A binder at this site must cover exposed aromatic and sulfur-containing side chains while satisfying the backbone groups and charges among them. The target is a GrxA family glutaredoxin from Pseudaeromonas, and the binder is an antibody Fv.

Target: MEKVTIYGKPMCPYCDMAVSVCRQKGFEFEYIDIFAKQMSIADLHDIVGKPVRTVPQIFVGDQHIGGYTDFAAWLTEQGQA

Starting design: VH: QVQLVQSGAEVKKPGSSVKVSCKASGGSIRDFAISWVRQAPGQGLEWMGWIDSRFGYTNYAQKFQGRVIITADESSNTAYMELNSLKSEDTAVYYCAKMELKEPRIDDDDDDHGFDIWGQGTMVTVSS VL: DIVLTQTPLSLPVSLGDQASISCRSSQSLLTRFGKNLLHWYLQKPGQSPKLLIYKASNRESGVPDRFSGSGSGTDFTLKISRVEAEDLGVYFCSQSYDYKAFTFGAGTKLELK

Folding the sequences together gives this model.
Amino acid sequence: MEKVTIYGKPMCPYCDMAVSVCRQKGFEFEYIDIFAKQMSIADLHDIVGKPVRTVPQIFVGDQHIGGYTDFAAWLTEQGQA
Amino acid sequence: QVQLVQSGAEVKKPGSSVKVSCKASGGSIRDFAISWVRQAPGQGLEWMGWIDSRFGYTNYAQKFQGRVIITADESSNTAYMELNSLKSEDTAVYYCAKMELKEPRIDDDDDDHGFDIWGQGTMVTVSS
Amino acid sequence: DIVLTQTPLSLPVSLGDQASISCRSSQSLLTRFGKNLLHWYLQKPGQSPKLLIYKASNRESGVPDRFSGSGSGTDFTLKISRVEAEDLGVYFCSQSYDYKAFTFGAGTKLELK
């Protein structure tokens, strides 16, 4: 399992869920608070490679998975549910 | 137009468990979160936890961590709250309540409307 | 946990009176984007709570306009411009700022003198 990267912000239950899943499953992960890093929406678009408007935005290695719904579906597909 | 209908009253002995059901109609429990809130006689409201049934993910109030189990069954459109190791102070009316839960916009704090729909409540009496 | 302190705990009124209920939070409920995550519920005798006001000042659908909410940060007020018999019951404030630890005020009983 490659490292999971979670871009999030405060006041984000699904950001917390993504972190919780990573801890529960024992995945190596990094949580990046975009406000603490003073990241703009444009910075996040550049990282993702397309326009995004919501958090979380989740990567596994270099692969953009999407939001939490996408991450949960991706885990099921990988047999990691 | 969502409605929440709960199971009937229960009388329990100390040390036992109770499982209260909360059946939704007029909408699917996949589309919102369910909180459980209790009210002891003559007292205020106390939040116990919530579930996002779509993903089976829960948050429990620290006070109930280890004693409460909240689950959901999408096929029956029903959420459940199980409270273990019952004590007399667990005597209360137990409510389920609907809340919105979704991924927020980067530039906003979206869609917090509180608990907009409540079940009718389930009286649980714990007596020796 | 965030403590919500309601005053008064009992509010005797005559029908037609204006009523005012206070809710004070132990910390600010104001988000970075200017929203106050404080809600008001009415629980009539023998009934479940019903949402009246969400995010400090927004009336829930079907709630009469004699109900209004105001305040920001730590201090919030619910007002009823002219109390009707159907308004009697217990009013609770609630915060959703900490969605891992929702809390409620102790309640204010609105009752006839």

Binder residues carry H: or L: for heavy or light chain, target residues have no prefix, and numbering is sequential along each chain. All structures and binding outcomes here are computed predictions, not measurements.

The first variant, H:Arg54Lys/H:Pro104Ser/L:Arg32Tyr, is a better predicted binder than the start and becomes the reference. In CDR-H3, serine gives up proline's packing against Lys9 and Val55 but keeps the backbone hydrogen bond to Val55. L:Tyr32 meets Phe35 as arginine did, plausibly a better aromatic match, though no substitution can be credited alone.

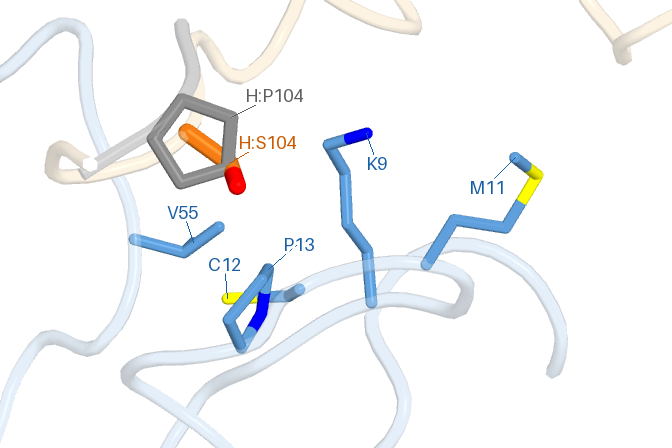
H:Pro104Ser, old side chain gray and new orange, with target Lys9, Cys12 and Val55 in blue. Only one of the repeated predictions is pictured each time, with dashes for its possible hydrogen bonds; the text follows the consensus of the predictions, so the two can differ.

With H:Arg105Tyr/H:Asp109Phe, computed binding goes down sharply. Tyrosine removes a positive charge near Arg53 and lies against Arg53 and Thr54, while phenylalanine finds no stable partner. The cost may lie nearby, where H:Glu103 loses its hydrogen bond to Thr54 and H:Ile106 leaves Val52.

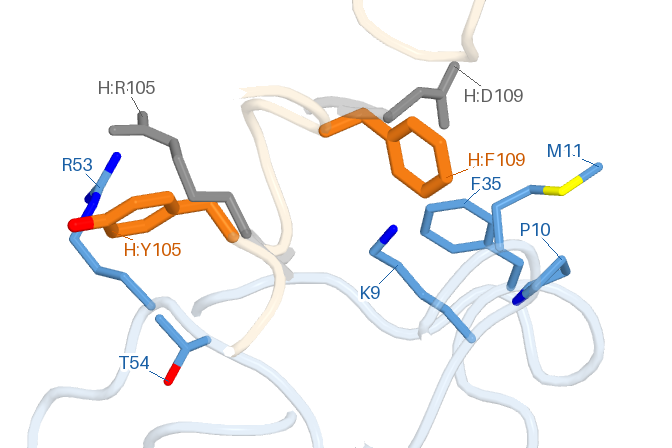
H:Arg105Tyr/H:Asp109Phe with Lys9, Arg53 and Thr54.

H:Tyr57Arg comes out behind in the prediction. This CDR-H2 position keeps its Met17 contact and gains a hydrogen bond to Gln24, but H:Glu103 loses its bond to Thr54. The new bond may not repay placing a charge beside methionine.

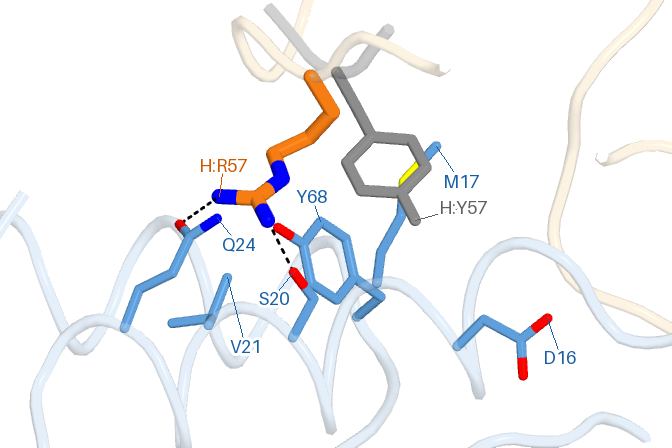
H:Tyr57Arg with Met17 and Gln24.

H:Leu101Ile/H:Asp108Ile leaves computed binding about level, so the reference stands. Either isomer at H:101 covers Pro13 and Tyr14, and H:108 only grazes Lys9, whether charged or hydrophobic.

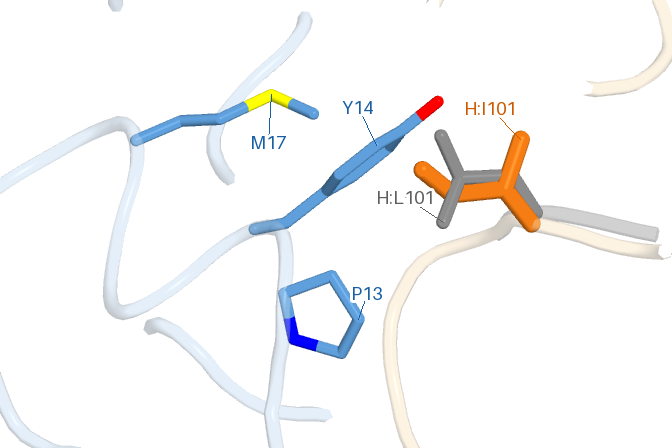
H:Leu101Ile with Pro13, Tyr14 and Met17.

For H:His113Ile, the predicted effect is neutral. Neither side chain at this CDR-H3 position makes a lasting contact with the target.

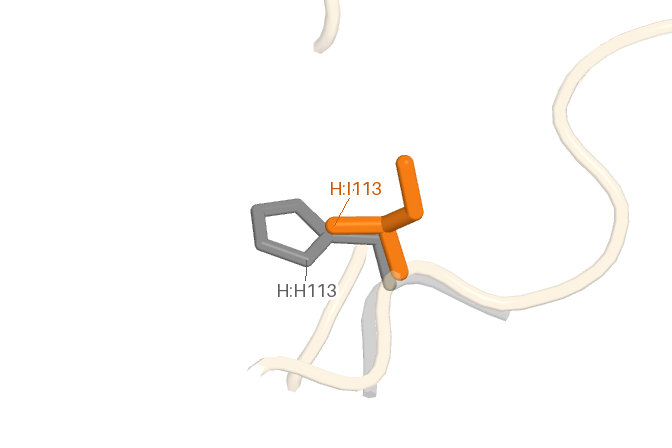
The H:His113Ile substitution.

H:Tyr57Ser/H:Leu101Phe ties with the reference in the prediction and is not kept. Serine trades Met17 packing for a hydrogen bond to Tyr68, while phenylalanine reaches Met17 and still covers Pro13 and Tyr14. One ring may be compensating for the other.

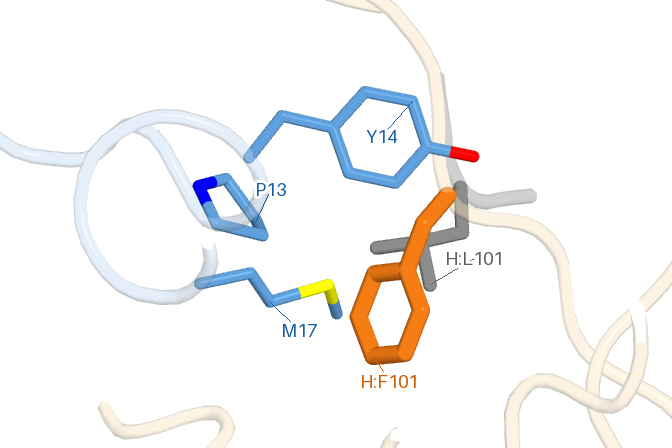
H:Leu101Phe with Pro13, Tyr14 and Met17.

H:Asp111Asn/H:Gly114Ala comes out ahead in the prediction and becomes the reference. Asparagine now brushes Pro13, and alanine, like glycine, stays off the target, so contacts explain little. Removing a charge from an acidic stretch and replacing a flexible glycine might steady CDR-H3.

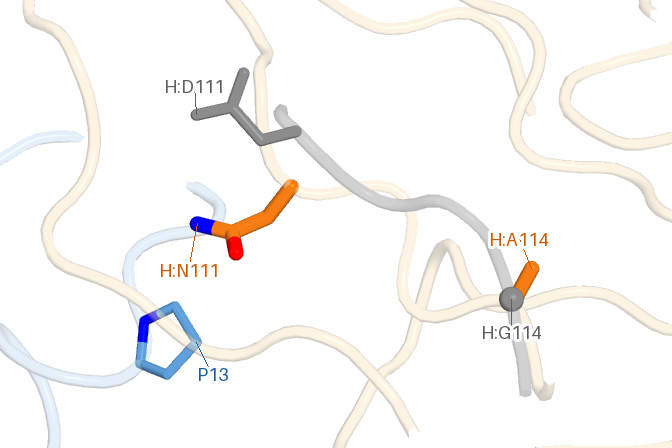
H:Asp111Asn/H:Gly114Ala with Pro13.

The predicted effect of H:Lys102Pro/H:Ser104Val is strongly negative. Proline gains packing against Pro13 and Tyr14, and valine contacts Tyr14 and Thr54 instead of Cys12. However, H:Glu103 loses its hydrogen bond to the Tyr68 backbone, and H:Asp109 its salt bridge to Lys9, suggesting that the loop no longer sits as well.

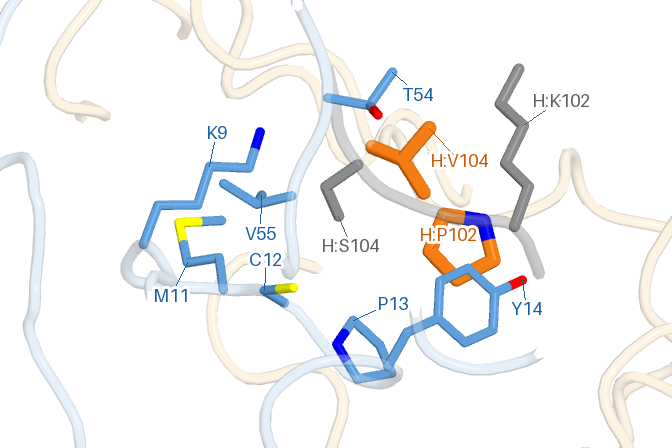
H:Lys102Pro/H:Ser104Val with Cys12, Pro13, Tyr14 and Thr54.

H:Lys102Tyr/H:Ser104Pro/H:Arg105Pro is a much poorer predicted binder. Tyrosine, like lysine, only skims Tyr14, H:Pro104 regains packing with Lys9 and Val55, and the charge beside Arg53 disappears. Yet H:Glu103 loses its Thr54 bond and H:Asp109 its Lys9 salt bridge, perhaps because consecutive prolines overconstrain the loop.

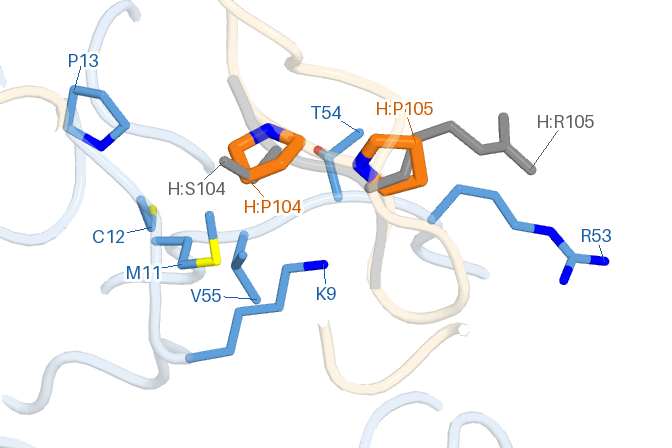
H:Ser104Pro/H:Arg105Pro with Lys9, Arg53 and Val55.

H:His113Ile, tried on the current reference, again leaves computed binding essentially unchanged and is not retained. Both side chains merely graze Pro13. H:Phe55 exchanges Tyr14 and Thr69 for Val21 and Leu75, with no evident net benefit.

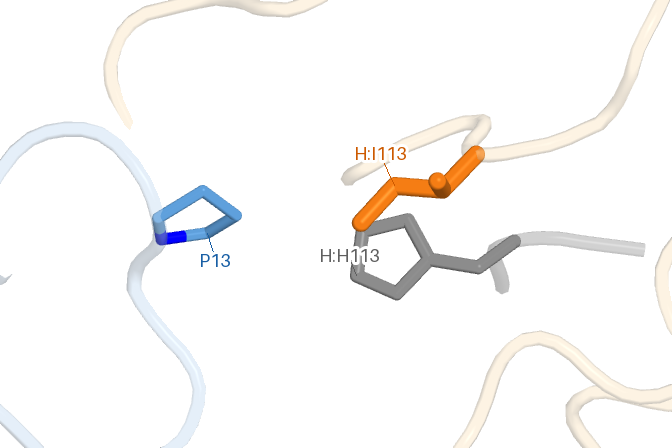
H:His113Ile with Pro13.

With H:Thr58Pro, computed binding goes up, giving a new reference. Neither residue engages the target, but the surrounding CDR-H2 contacts rearrange. H:Asp52 gains a hydrogen bond to Tyr68, and H:Lys54 bonds to Tyr14 and rests against Tyr68, while H:Phe55 leaves Tyr14 and Thr69 and H:Tyr57 leaves Met17. Proline restricts the backbone and may favor this arrangement.

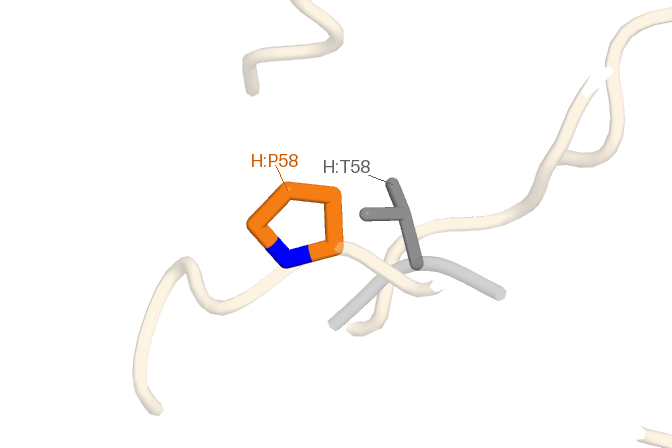
The H:Thr58Pro substitution.

H:Ser104Val/H:Ile106Phe/L:Tyr99Phe falls far behind in the prediction. Isoleucine had nestled among Ile34, Ile41, Arg53, Thr54 and Val55. Phenylalanine keeps the backbone bond to Arg53 and reaches Ser40 but loses packing along Arg53 to Val55, suggesting a poor fit for the ring. Valine adds Lys9 contact, while removing the L:Tyr99 hydroxyl costs the hydrogen bond to Asp16.

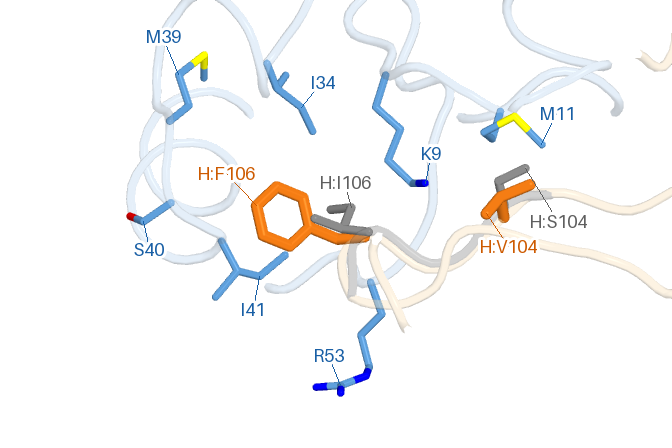
H:Ser104Val/H:Ile106Phe with Lys9, Ile34, Ser40, Ile41 and Arg53.

For H:Glu103Ile/H:Ile106Leu/L:Phe33Val, computed binding goes down steeply. Isoleucine cannot reproduce glutamate's hydrogen bonds to the backbone of Tyr68 and Thr69. Leucine preserves most H:106 contacts except Thr54, and the short valine in CDR-L1 no longer reaches Phe35. Polar and aromatic losses could both contribute.

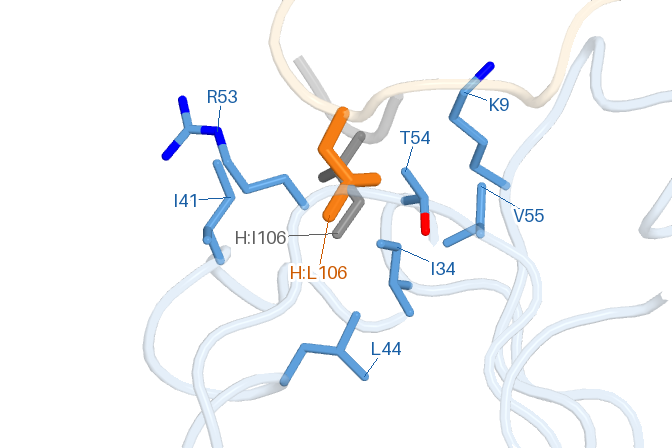
H:Ile106Leu with Ile34, Ile41, Thr54 and Val55.

H:Tyr57Phe/H:Leu101Ile/H:Ser104Pro has a negative predicted effect. Phenylalanine contacts Met17 in place of Val21, isoleucine holds Pro13 and Tyr14, and proline adds packing with Lys9 and Val55. H:Asp52 and H:Lys54 lose their Tyr68 interactions, which may outweigh those gains.

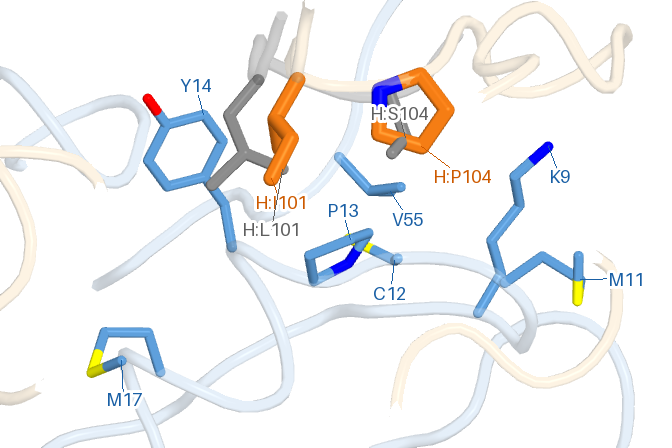
H:Leu101Ile/H:Ser104Pro with Lys9, Pro13, Tyr14 and Val55.

H:Asp52Met/H:Glu103Ala/L:Tyr32His is a far poorer predicted binder. Methionine forfeits the hydrogen bond to Tyr68, and alanine has neither the reach nor the carboxylate to bond to the backbone of Tyr68 and Thr69. Histidine still meets Phe35, so the lost acidic side chains are the likelier cause.

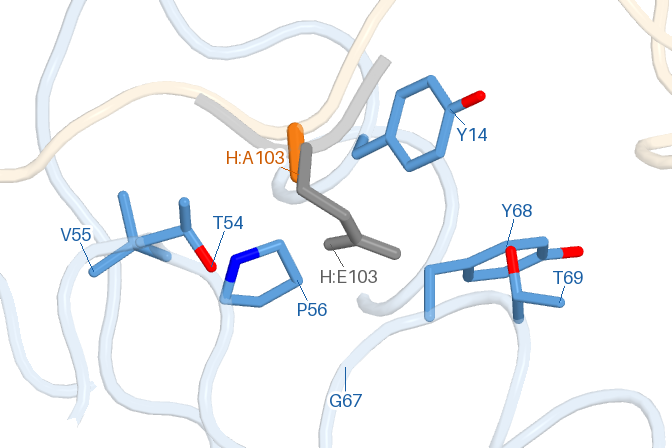
H:Glu103Ala with Tyr14, Gly67, Tyr68 and Thr69.

The best design carries H:Arg54Lys/H:Thr58Pro/H:Pro104Ser/H:Asp111Asn/H:Gly114Ala/L:Arg32Tyr and is a far better predicted binder than the start.

Final design: VH: QVQLVQSGAEVKKPGSSVKVSCKASGGSIRDFAISWVRQAPGQGLEWMGWIDSKFGYPNYAQKFQGRVIITADESSNTAYMELNSLKSEDTAVYYCAKMELKESRIDDDDNDHAFDIWGQGTMVTVSS VL: DIVLTQTPLSLPVSLGDQASISCRSSQSLLTYFGKNLLHWYLQKPGQSPKLLIYKASNRESGVPDRFSGSGSGTDFTLKISRVEAEDLGVYFCSQSYDYKAFTFGAGTKLELK

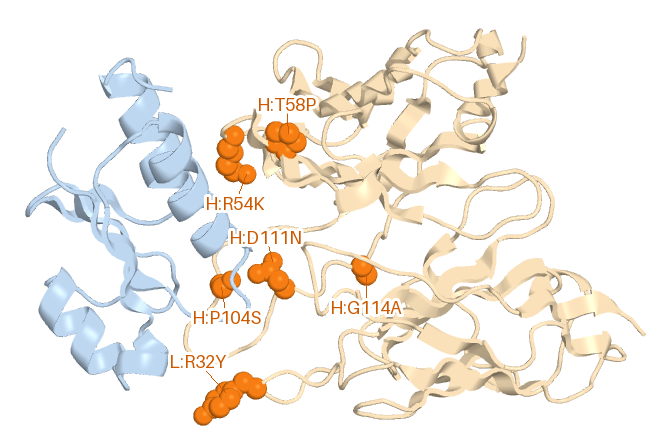
The final complex, target pale blue and binder pale orange, with side chains changed from the start as orange spheres.

The predictions favor a CDR-H3 whose backbone pairs with Arg53 and Val55, with glutamate at H:103 bonding to the backbone of Tyr68 and Thr69, isoleucine at H:106 against Ile34 and Ile41, and aspartate at H:109 beside Lys9. They also favor serine at H:104, aromatic rings at L:32 and L:33 around Phe35, and tyrosine at L:99 bonding to Asp16. These preferences are inferred from combined substitutions. Only proline at H:58 shows a predicted gain by itself, apparently by settling CDR-H2 against Tyr14 and Tyr68.

H:101 appears to accept several hydrophobic side chains, and H:113 tolerates isoleucine. The predictions disfavor arginine at H:57, and combinations that put proline or added bulk at H:102 and H:104 to H:106. At this site, extra packing seems a poor exchange for established hydrogen bonds and salt bridges.